# Fitting a nanobody to a charged surface of Rho-binding antiterminator

How does a protein grip a surface where acids, bases and greasy side chains sit close together? A charge that suits one neighbor may repel the next, and any polar group taken out of water needs a new partner. We meet this problem on the Rho-binding antiterminator from Sodalis, and our binder is a nanobody.

The target sequence is: MTMNEEYQPINCDDYDNLELACTRHWVLNLTLRNGETVTGAAREMLSRKRVEYLVIEQAGVSQDIRLDHIASFTHPELGTVVVSAE

The starting nanobody is: QVQLVESGGGLVQAGGSLRLSCAASGLTDGLNGMAWFRRAPGKEREFVAAIIWLSGRTYYADSVKGRFTISRDHAKNTVSLQMNSLRPEDTAVYYCAAAERFLLKKAPLPGLYDYWGQGTRVTVSA

Backbone model:
């Protein structure tokens, strides 16, 4: 699976669900477009250098995940959300 | 490195409308979020609205939702605030602010913003 180097904004509804997850401090299971999985607490939506990120935290360690690198995310309140381009 | 200049303030009667504009110049390619704040006489700065430069997503203070609209124009490097249904309590100096590193949950916090304009005065008469 090839990750896109140029940032592509995601669908606004998918963004809204990630923002809600940050507000509610939900733990998300993410599947990235390269097939890797990441589980962590949603903390913040970050924009810098014209790229948008989800900040997640796992075991006290934060990482910034590009929104357009997320293929899907899962939480009991949301089910599985498949991320699409804007 | 970045200069912000507000315009469009003035005197308007309650129920009226004004459109504020903020022109950004200088090294603007690094800006990722822009916002409007306001300060009424004798009060602290109050968050009004913010916009993410790239995606255009917006966030509003509850006191202005449904009445104010923030927008951006990529070609002009400007952010605007359309203010409708103005009330006397909207009277304030309105400030444009910009951030290189924009965190959505911190949009209401003045400390997030790296650059500030000088302000434009809005007076809403009863």
């Amino acid at each position: 699976m090839t990750m896109n180097e140029e940032y592509q904004p995601i669908n606004c509804d998918d963004y809204d669900n990630l923002e809600l997850a940050c507000t509610r401090h939900w733990v998300l299971n993410l599947t990235l477009r390269n097939g890797e999985t990441v589980t962590g607490a949603a903390r913040e939506m970050l924009s810098r250098k014209r790229v948008e990120y989800l900040v997640i935290e796992q075991a006290g360690v934060s990482q910034d995940i590009r929104l357009d690198h997320i293929a899907s995310f899962t939480h009991p309140e949301l089910g599985t959300v498949v991320v699409s381009a804007e | 490195q970045v200069q912000l200049v507000e315009s469009g303030g003035g005197l308007v009667q309650a129920g009226g409308s004004l459109r504020l504009s903020c022109a950004a110049s200088g090294l603007t390619d690094g800006l990722n979020g822009m916002a409007w704040f306001r300060r009424a006489p004798g009060k602290e700065r109050e968050f009004v609205a913010a916009i993410i430069w790239l995606s255009g997503r917006t966030y509003y203070a509850d006191s202005v939702k449904g009445r104010f609209t923030i927008s951006r124009d990529h070609a002009k490097n400007t952010v605007s605030l359309q203010m409708n249904s103005l009330r006397p309590e909207d009277t304030a100096v309105y400030y444009c602010a910009a951030a290189e590193r924009f965190l959505l949950k911190k949009a209401p916090l003045p400390g997030l913003y790296d650059y500030w304009g000088q302000g434009t005065r809005v007076t809403v008469s009863a």

Numbering runs sequentially along each chain, not by an antibody scheme. Every structure and binding change here is a computational prediction, not an experimental observation. Each round mutates the parent sequence, meaning the best design so far, and is compared with it.

## Round 1: I52N

We begin in the nanobody's CDR2, where I52 only grazes target Y15, S47 and E52. The mutation I52N is predicted to weaken binding, so we keep isoleucine. The variant has no reliable placement on the target; perhaps the nonpolar side chain helps support its own loop.

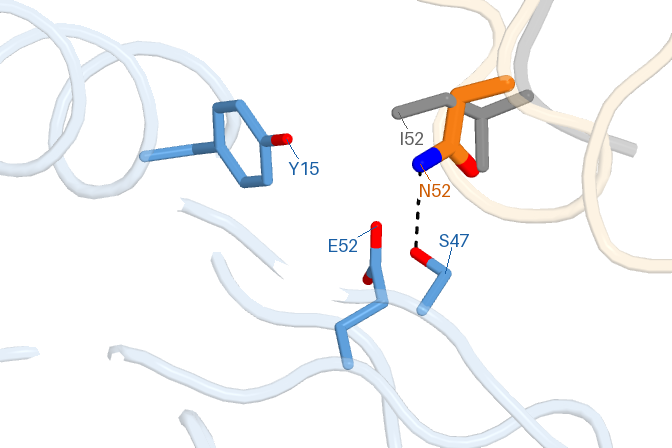
I52N beside target Y15, S47 and E52, with the old side chain gray, the new one orange and target residues blue. Here and below, any dashes link polar atoms that lie close in one sampled model; the text follows the consensus of the predictions, so the two can differ.

## Round 2: D29S

In CDR1, D29 hydrogen bonds through its backbone to target R50. D29S comes out behind in the prediction and is set aside. With no dependable structure, we can only guess that the negative charge helps near that arginine.

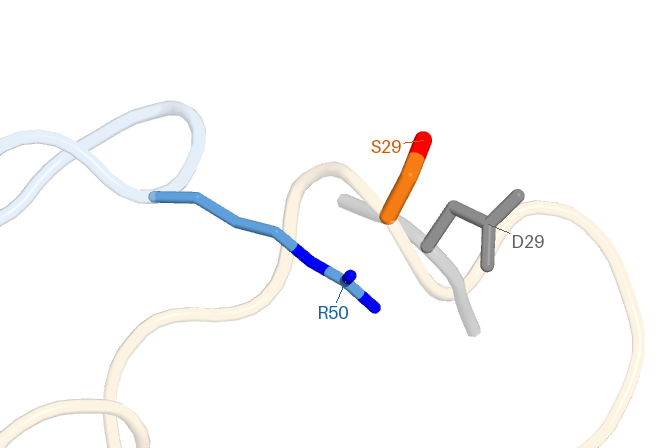
D29S shown with target R50.

## Round 3: K105S

Over in CDR3, K105 hydrogen bonds to the backbone of target R43, while resting against target E44 and bonding to it through its own backbone. With K105S, computed binding goes up sharply, and this becomes the parent sequence.

Serine gives up R43 but keeps the backbone bond and adds a side-chain hydrogen bond to E44. Elsewhere, binder L54 meets target P9, and binder R57 bonds to the backbone of target C12. A short hydroxyl probably suits this spot better than a long, flexible lysine.

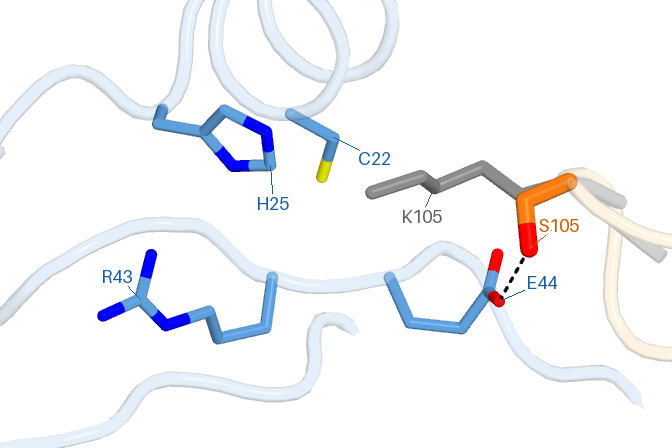
K105S among target C22, H25, R43 and E44.

## Round 4: L104I

Next door, binder L104 lies against target E19 and M45, and its backbone bonds to E44 and the M45 backbone. L104I is inferior by the score, so leucine stays. Isoleucine preserves those bonds but trades E19 for target Y15, and the recent P9 and C12 contacts disappear. Branching nearer the backbone may nudge the whole nanobody.

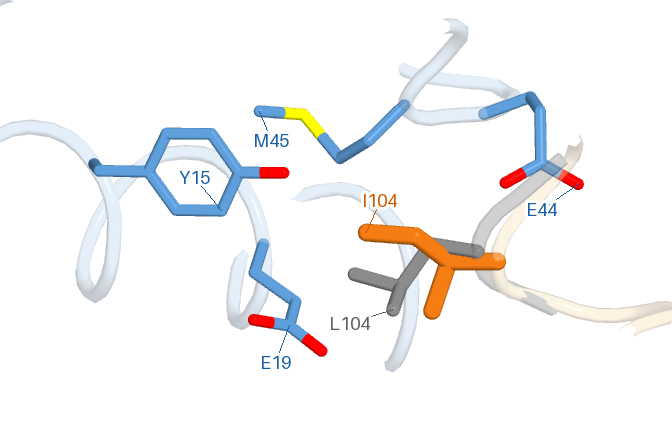
L104I with target Y15, E19, E44 and M45.

## Round 5: D29W

Suppose binder D29, with its backbone bond to target R50, becomes tryptophan. D29W is predicted to weaken binding greatly, and we drop it. That bond survives, although binder R57 loses target C12. The local contacts explain little; lost charge or added bulk could be responsible.

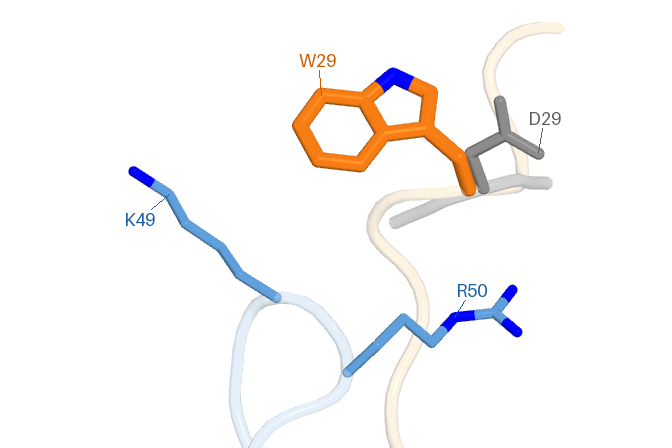
D29W near target K49 and R50.

## Round 6: D29Y

D29Y puts a smaller aromatic ring at the same position beside target R50. It comes out far behind in the prediction, leaving the parent sequence unchanged. Tyrosine keeps the backbone bond and even leans on R50, while the C12 bond again goes. All three replacements remove an acid, which suggests that this basic patch prefers aspartate.

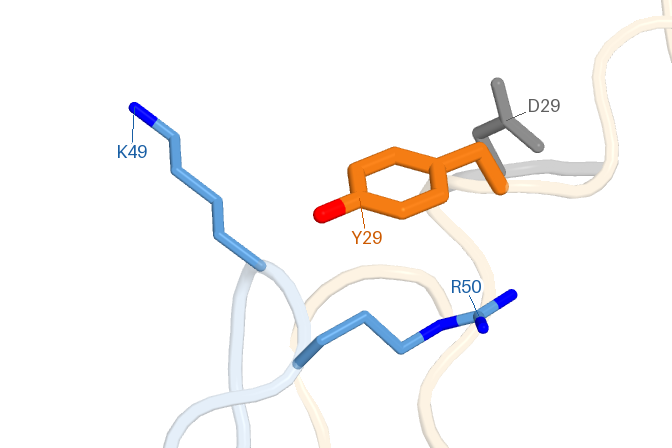
D29Y near target K49 and R50.

## Round 7: G30D and R101V

Now two mutations arrive together. G30 in CDR1 has no steady target contact, while R101 in CDR3 touches target L46 and holds its positive charge near target R48. With G30D and R101V, computed binding goes up, and both are carried forward.

D30 still finds no lasting partner, and V101 settles against R48. Relief of charge repulsion is a plausible reason, but we cannot divide the credit between the mutations.

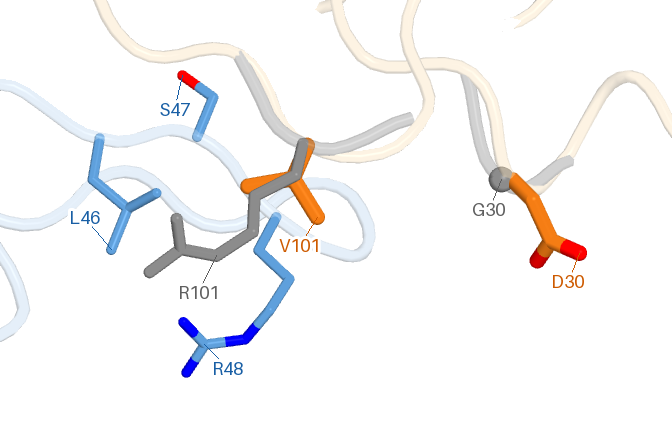
R101V and G30D, with target L46, S47 and R48.

## Round 8: N32T

N32 in CDR1 nestles against target S47 and R48 and hydrogen bonds to the backbone of target R50. N32T is far inferior by the score, so asparagine remains. Threonine bonds to the S47 backbone instead, and binder T28 and L31 both lose their backbone bonds to R50. The shorter, branched side chain seems to pull CDR1 out of position.

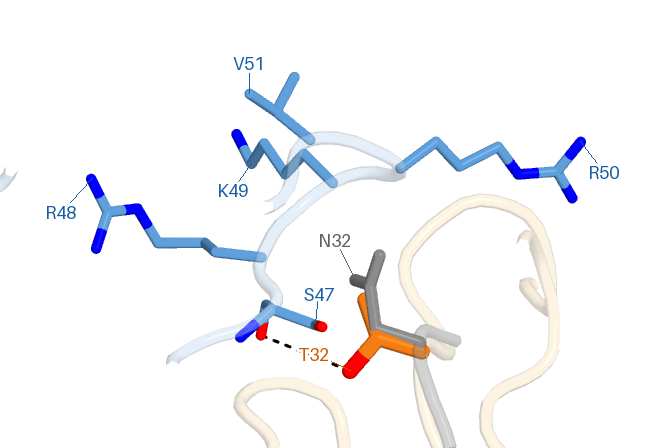
N32T alongside target residues S47 through V51.

## Round 9: L104D

We return to binder L104, which rests on target E19 and M45, and make it an acid. L104D is predicted to strengthen binding and joins the parent sequence.

Aspartate retains the backbone bonds and the M45 contact, and adds a hydrogen bond to target Y15. Binder S55 gains a backbone bond to target E52, and binder R57 now presses against E19. The tyrosine hydroxyl apparently rewards a polar partner, even with acidic E19 nearby.

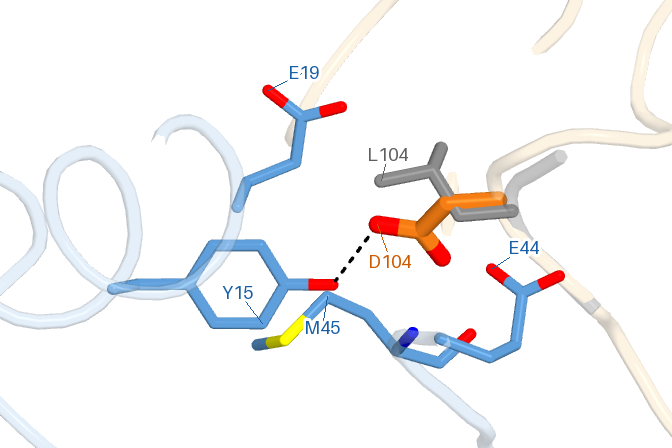
L104D with target Y15, E19, E44 and M45.

## Round 10: D104I

What happens if binder D104, bonded to target Y15, becomes isoleucine? Computed binding goes down with D104I, and we keep aspartate. Isoleucine touches target Y15, E19 and M45, but the Y15 hydrogen bond vanishes along with the gains at binder S55 and R57. Nonpolar contact appears to be a poor substitute here.

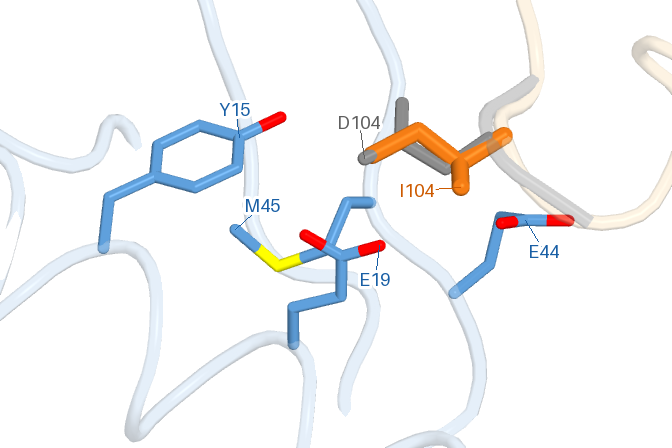
D104I with target Y15, E19, E44 and M45.

## Round 11: R57S

R57 in CDR2 lies against target Y15 and forms salt bridges with D16 and E19 on the target's helix. R57S comes out far behind in the prediction and is discarded. No trustworthy complex emerges, probably because serine has neither the reach nor the charge to engage those acids.

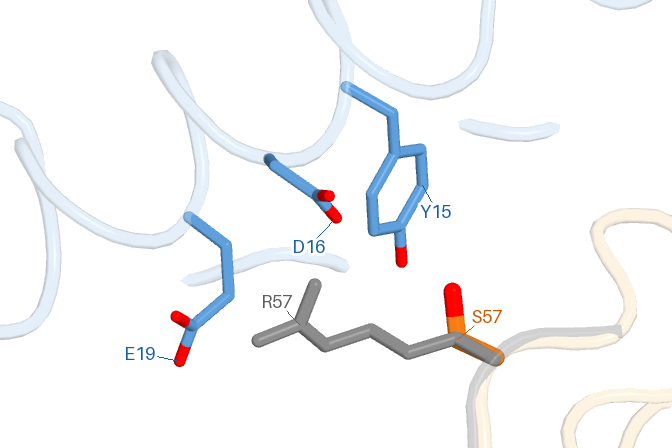
R57S laid onto the parent's pose, with target Y15, D16 and E19.

## Round 12: N32Q

N32Q adds one methylene to the binder amide that bonds to the target's R50 backbone. It is predicted to weaken binding, so N32 stays. Glutamine keeps that bond and also reaches target K49, yet binder T28, L31 and W53 all lose hold of R50. The extra length likely displaces the neighbors.

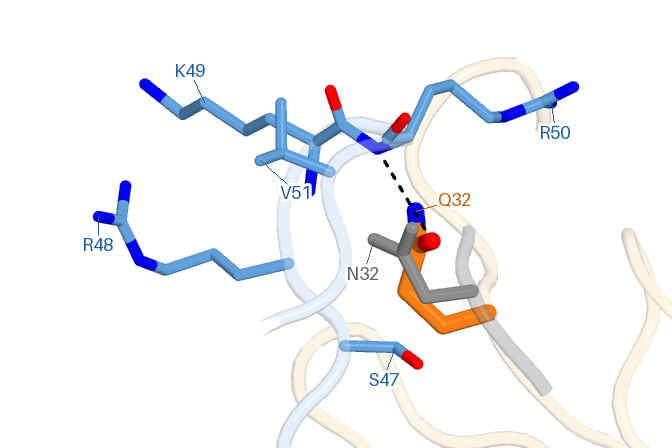
N32Q alongside target residues S47 through V51.

## Round 13: L103D

In CDR3, L103 sits against target E44 and L46. With L103D, computed binding goes down steeply, and leucine is retained. Aspartate still touches L46 but brings its negative charge close to E44, which loses its bonds to the backbones of binder D104 and S105. Repulsion probably loosens this whole stretch.

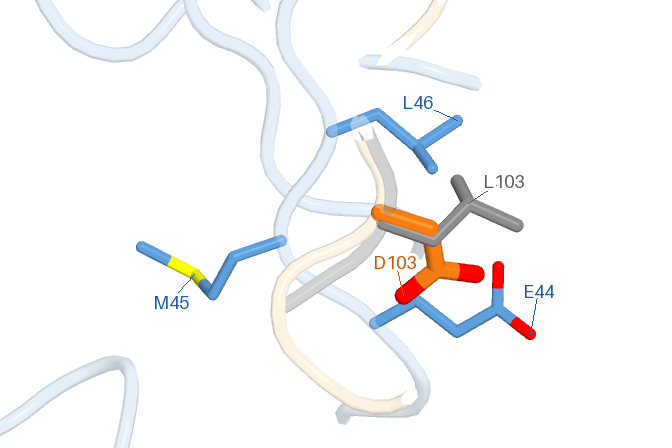
L103D facing target E44, M45 and L46.

## Round 14: N32R

Binder N32, tucked among target S47, R48 and R50, now becomes arginine. N32R is far inferior by the score and goes no further. Its placement is uncertain, but a long cation would plausibly both crowd and repel this basic patch.

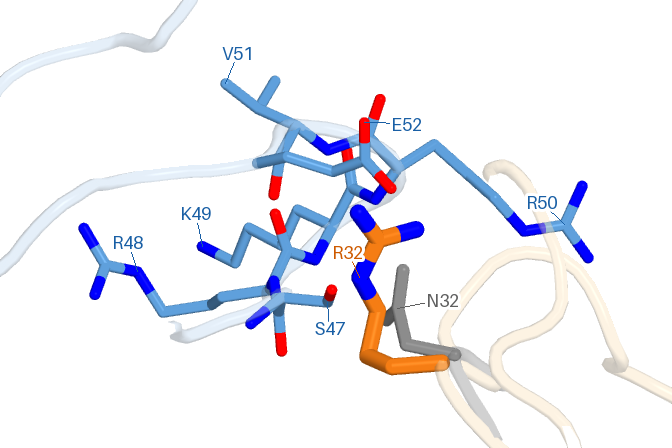
N32R laid onto the parent's pose, with target residues S47 through E52.

## Round 15: I52F and S105D

I52F enlarges the CDR2 residue that skims target Y15, S47 and E52, while S105D replaces the CDR3 hydroxyl bonded to target E44. Together they are predicted to weaken binding greatly, and neither is kept. We have no reliable structure to inspect. Crowding at 52, repulsion from E44, or both could be at work.

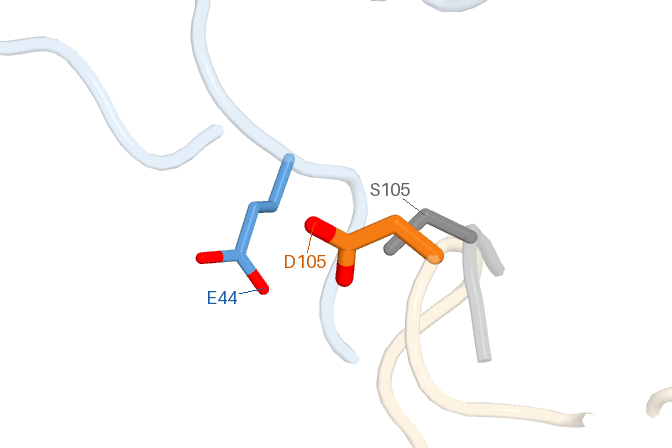
S105D beside target E44.

## Round 16: F102L

F102 in CDR3 makes a backbone-to-backbone hydrogen bond with target S47. F102L comes out about level in the prediction, so the parent sequence stands. Leucine makes the same bond, suggesting that the main chain matters more here than the ring.

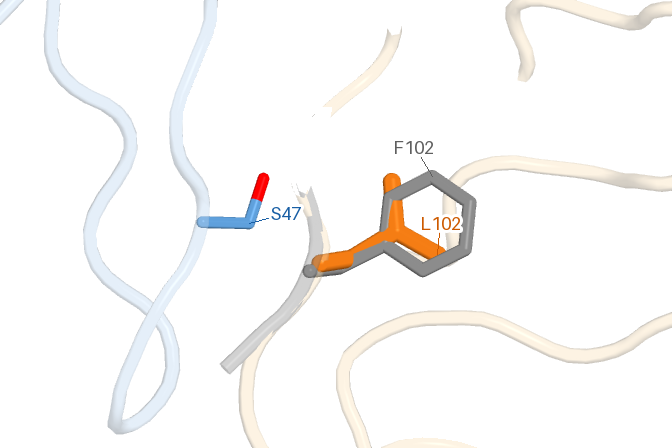
F102L beside target S47.

## Round 17: L54V

L54 in CDR2 touches target Y7, R50 and E52. L54V comes out ahead in the prediction, and we adopt it. Valine keeps the same partners, and binder N32 gains a bond to the backbone of target K49, although the round 9 gains at binder S55 and R57 are lost. The smaller side chain may let CDR1 settle closer, but these mixed changes leave the reason unclear.

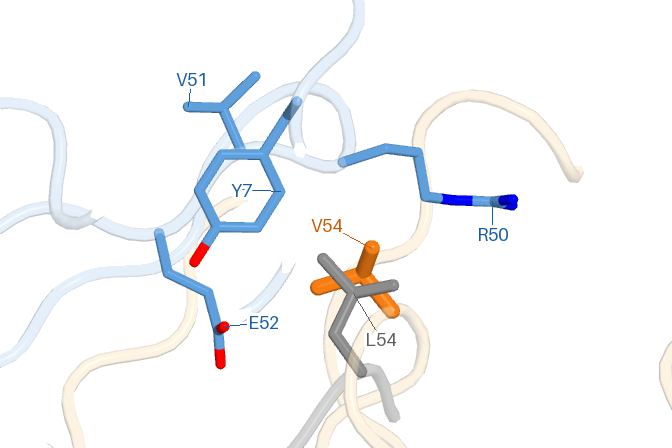
L54V among target Y7, R50, V51 and E52.

## The resulting design

The best design carries G30D, L54V, R101V, L104D and K105S. It is predicted to bind far better than the start, with a confidently modelled interface.

Its sequence is: QVQLVESGGGLVQAGGSLRLSCAASGLTDDLNGMAWFRRAPGKEREFVAAIIWVSGRTYYADSVKGRFTISRDHAKNTVSLQMNSLRPEDTAVYYCAAAEVFLDSKAPLPGLYDYWGQGTRVTVSA

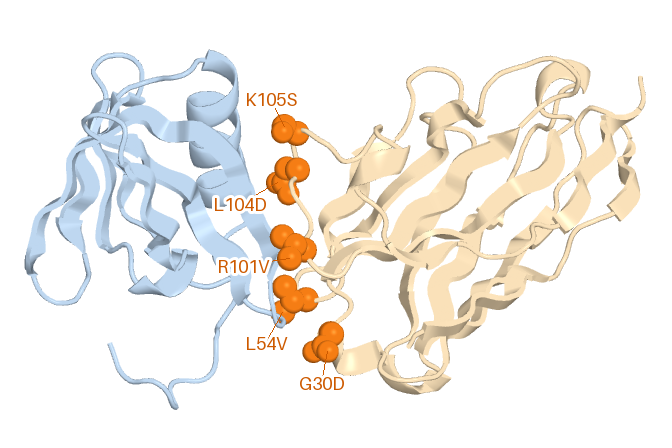
The whole final complex, with the target pale blue, the binder pale orange and side chains that differ from the start as orange spheres.

## What this target wants from a binder

Along the target strand from E44 to S47, the predictions favor backbone hydrogen bonds from CDR3. Binder position 102 accepts phenylalanine or leucine, 103 prefers leucine to an acid, 104 favors an aspartate that reaches target Y15, and 105 a small hydroxyl for target E44. Neutral valine at 101, beside target R48, is favored too, though tested only together with G30D.

On the target's acidic helix, the predictions favor binder R57 bridging D16 and E19, with binder Y59 also bonding to E19. Around target R50, they favor a binder with aspartate at 29, asparagine at 32 and compact valine at 54, while isoleucine remains the preference at 52.

They argue against losing the charge at binder 29 or 57, reshaping N32, or placing isoleucine at 104. Above all, they favor judging each position by its own partners: the same leucine-to-aspartate mutation raises computed binding at 104 and sharply lowers it at 103.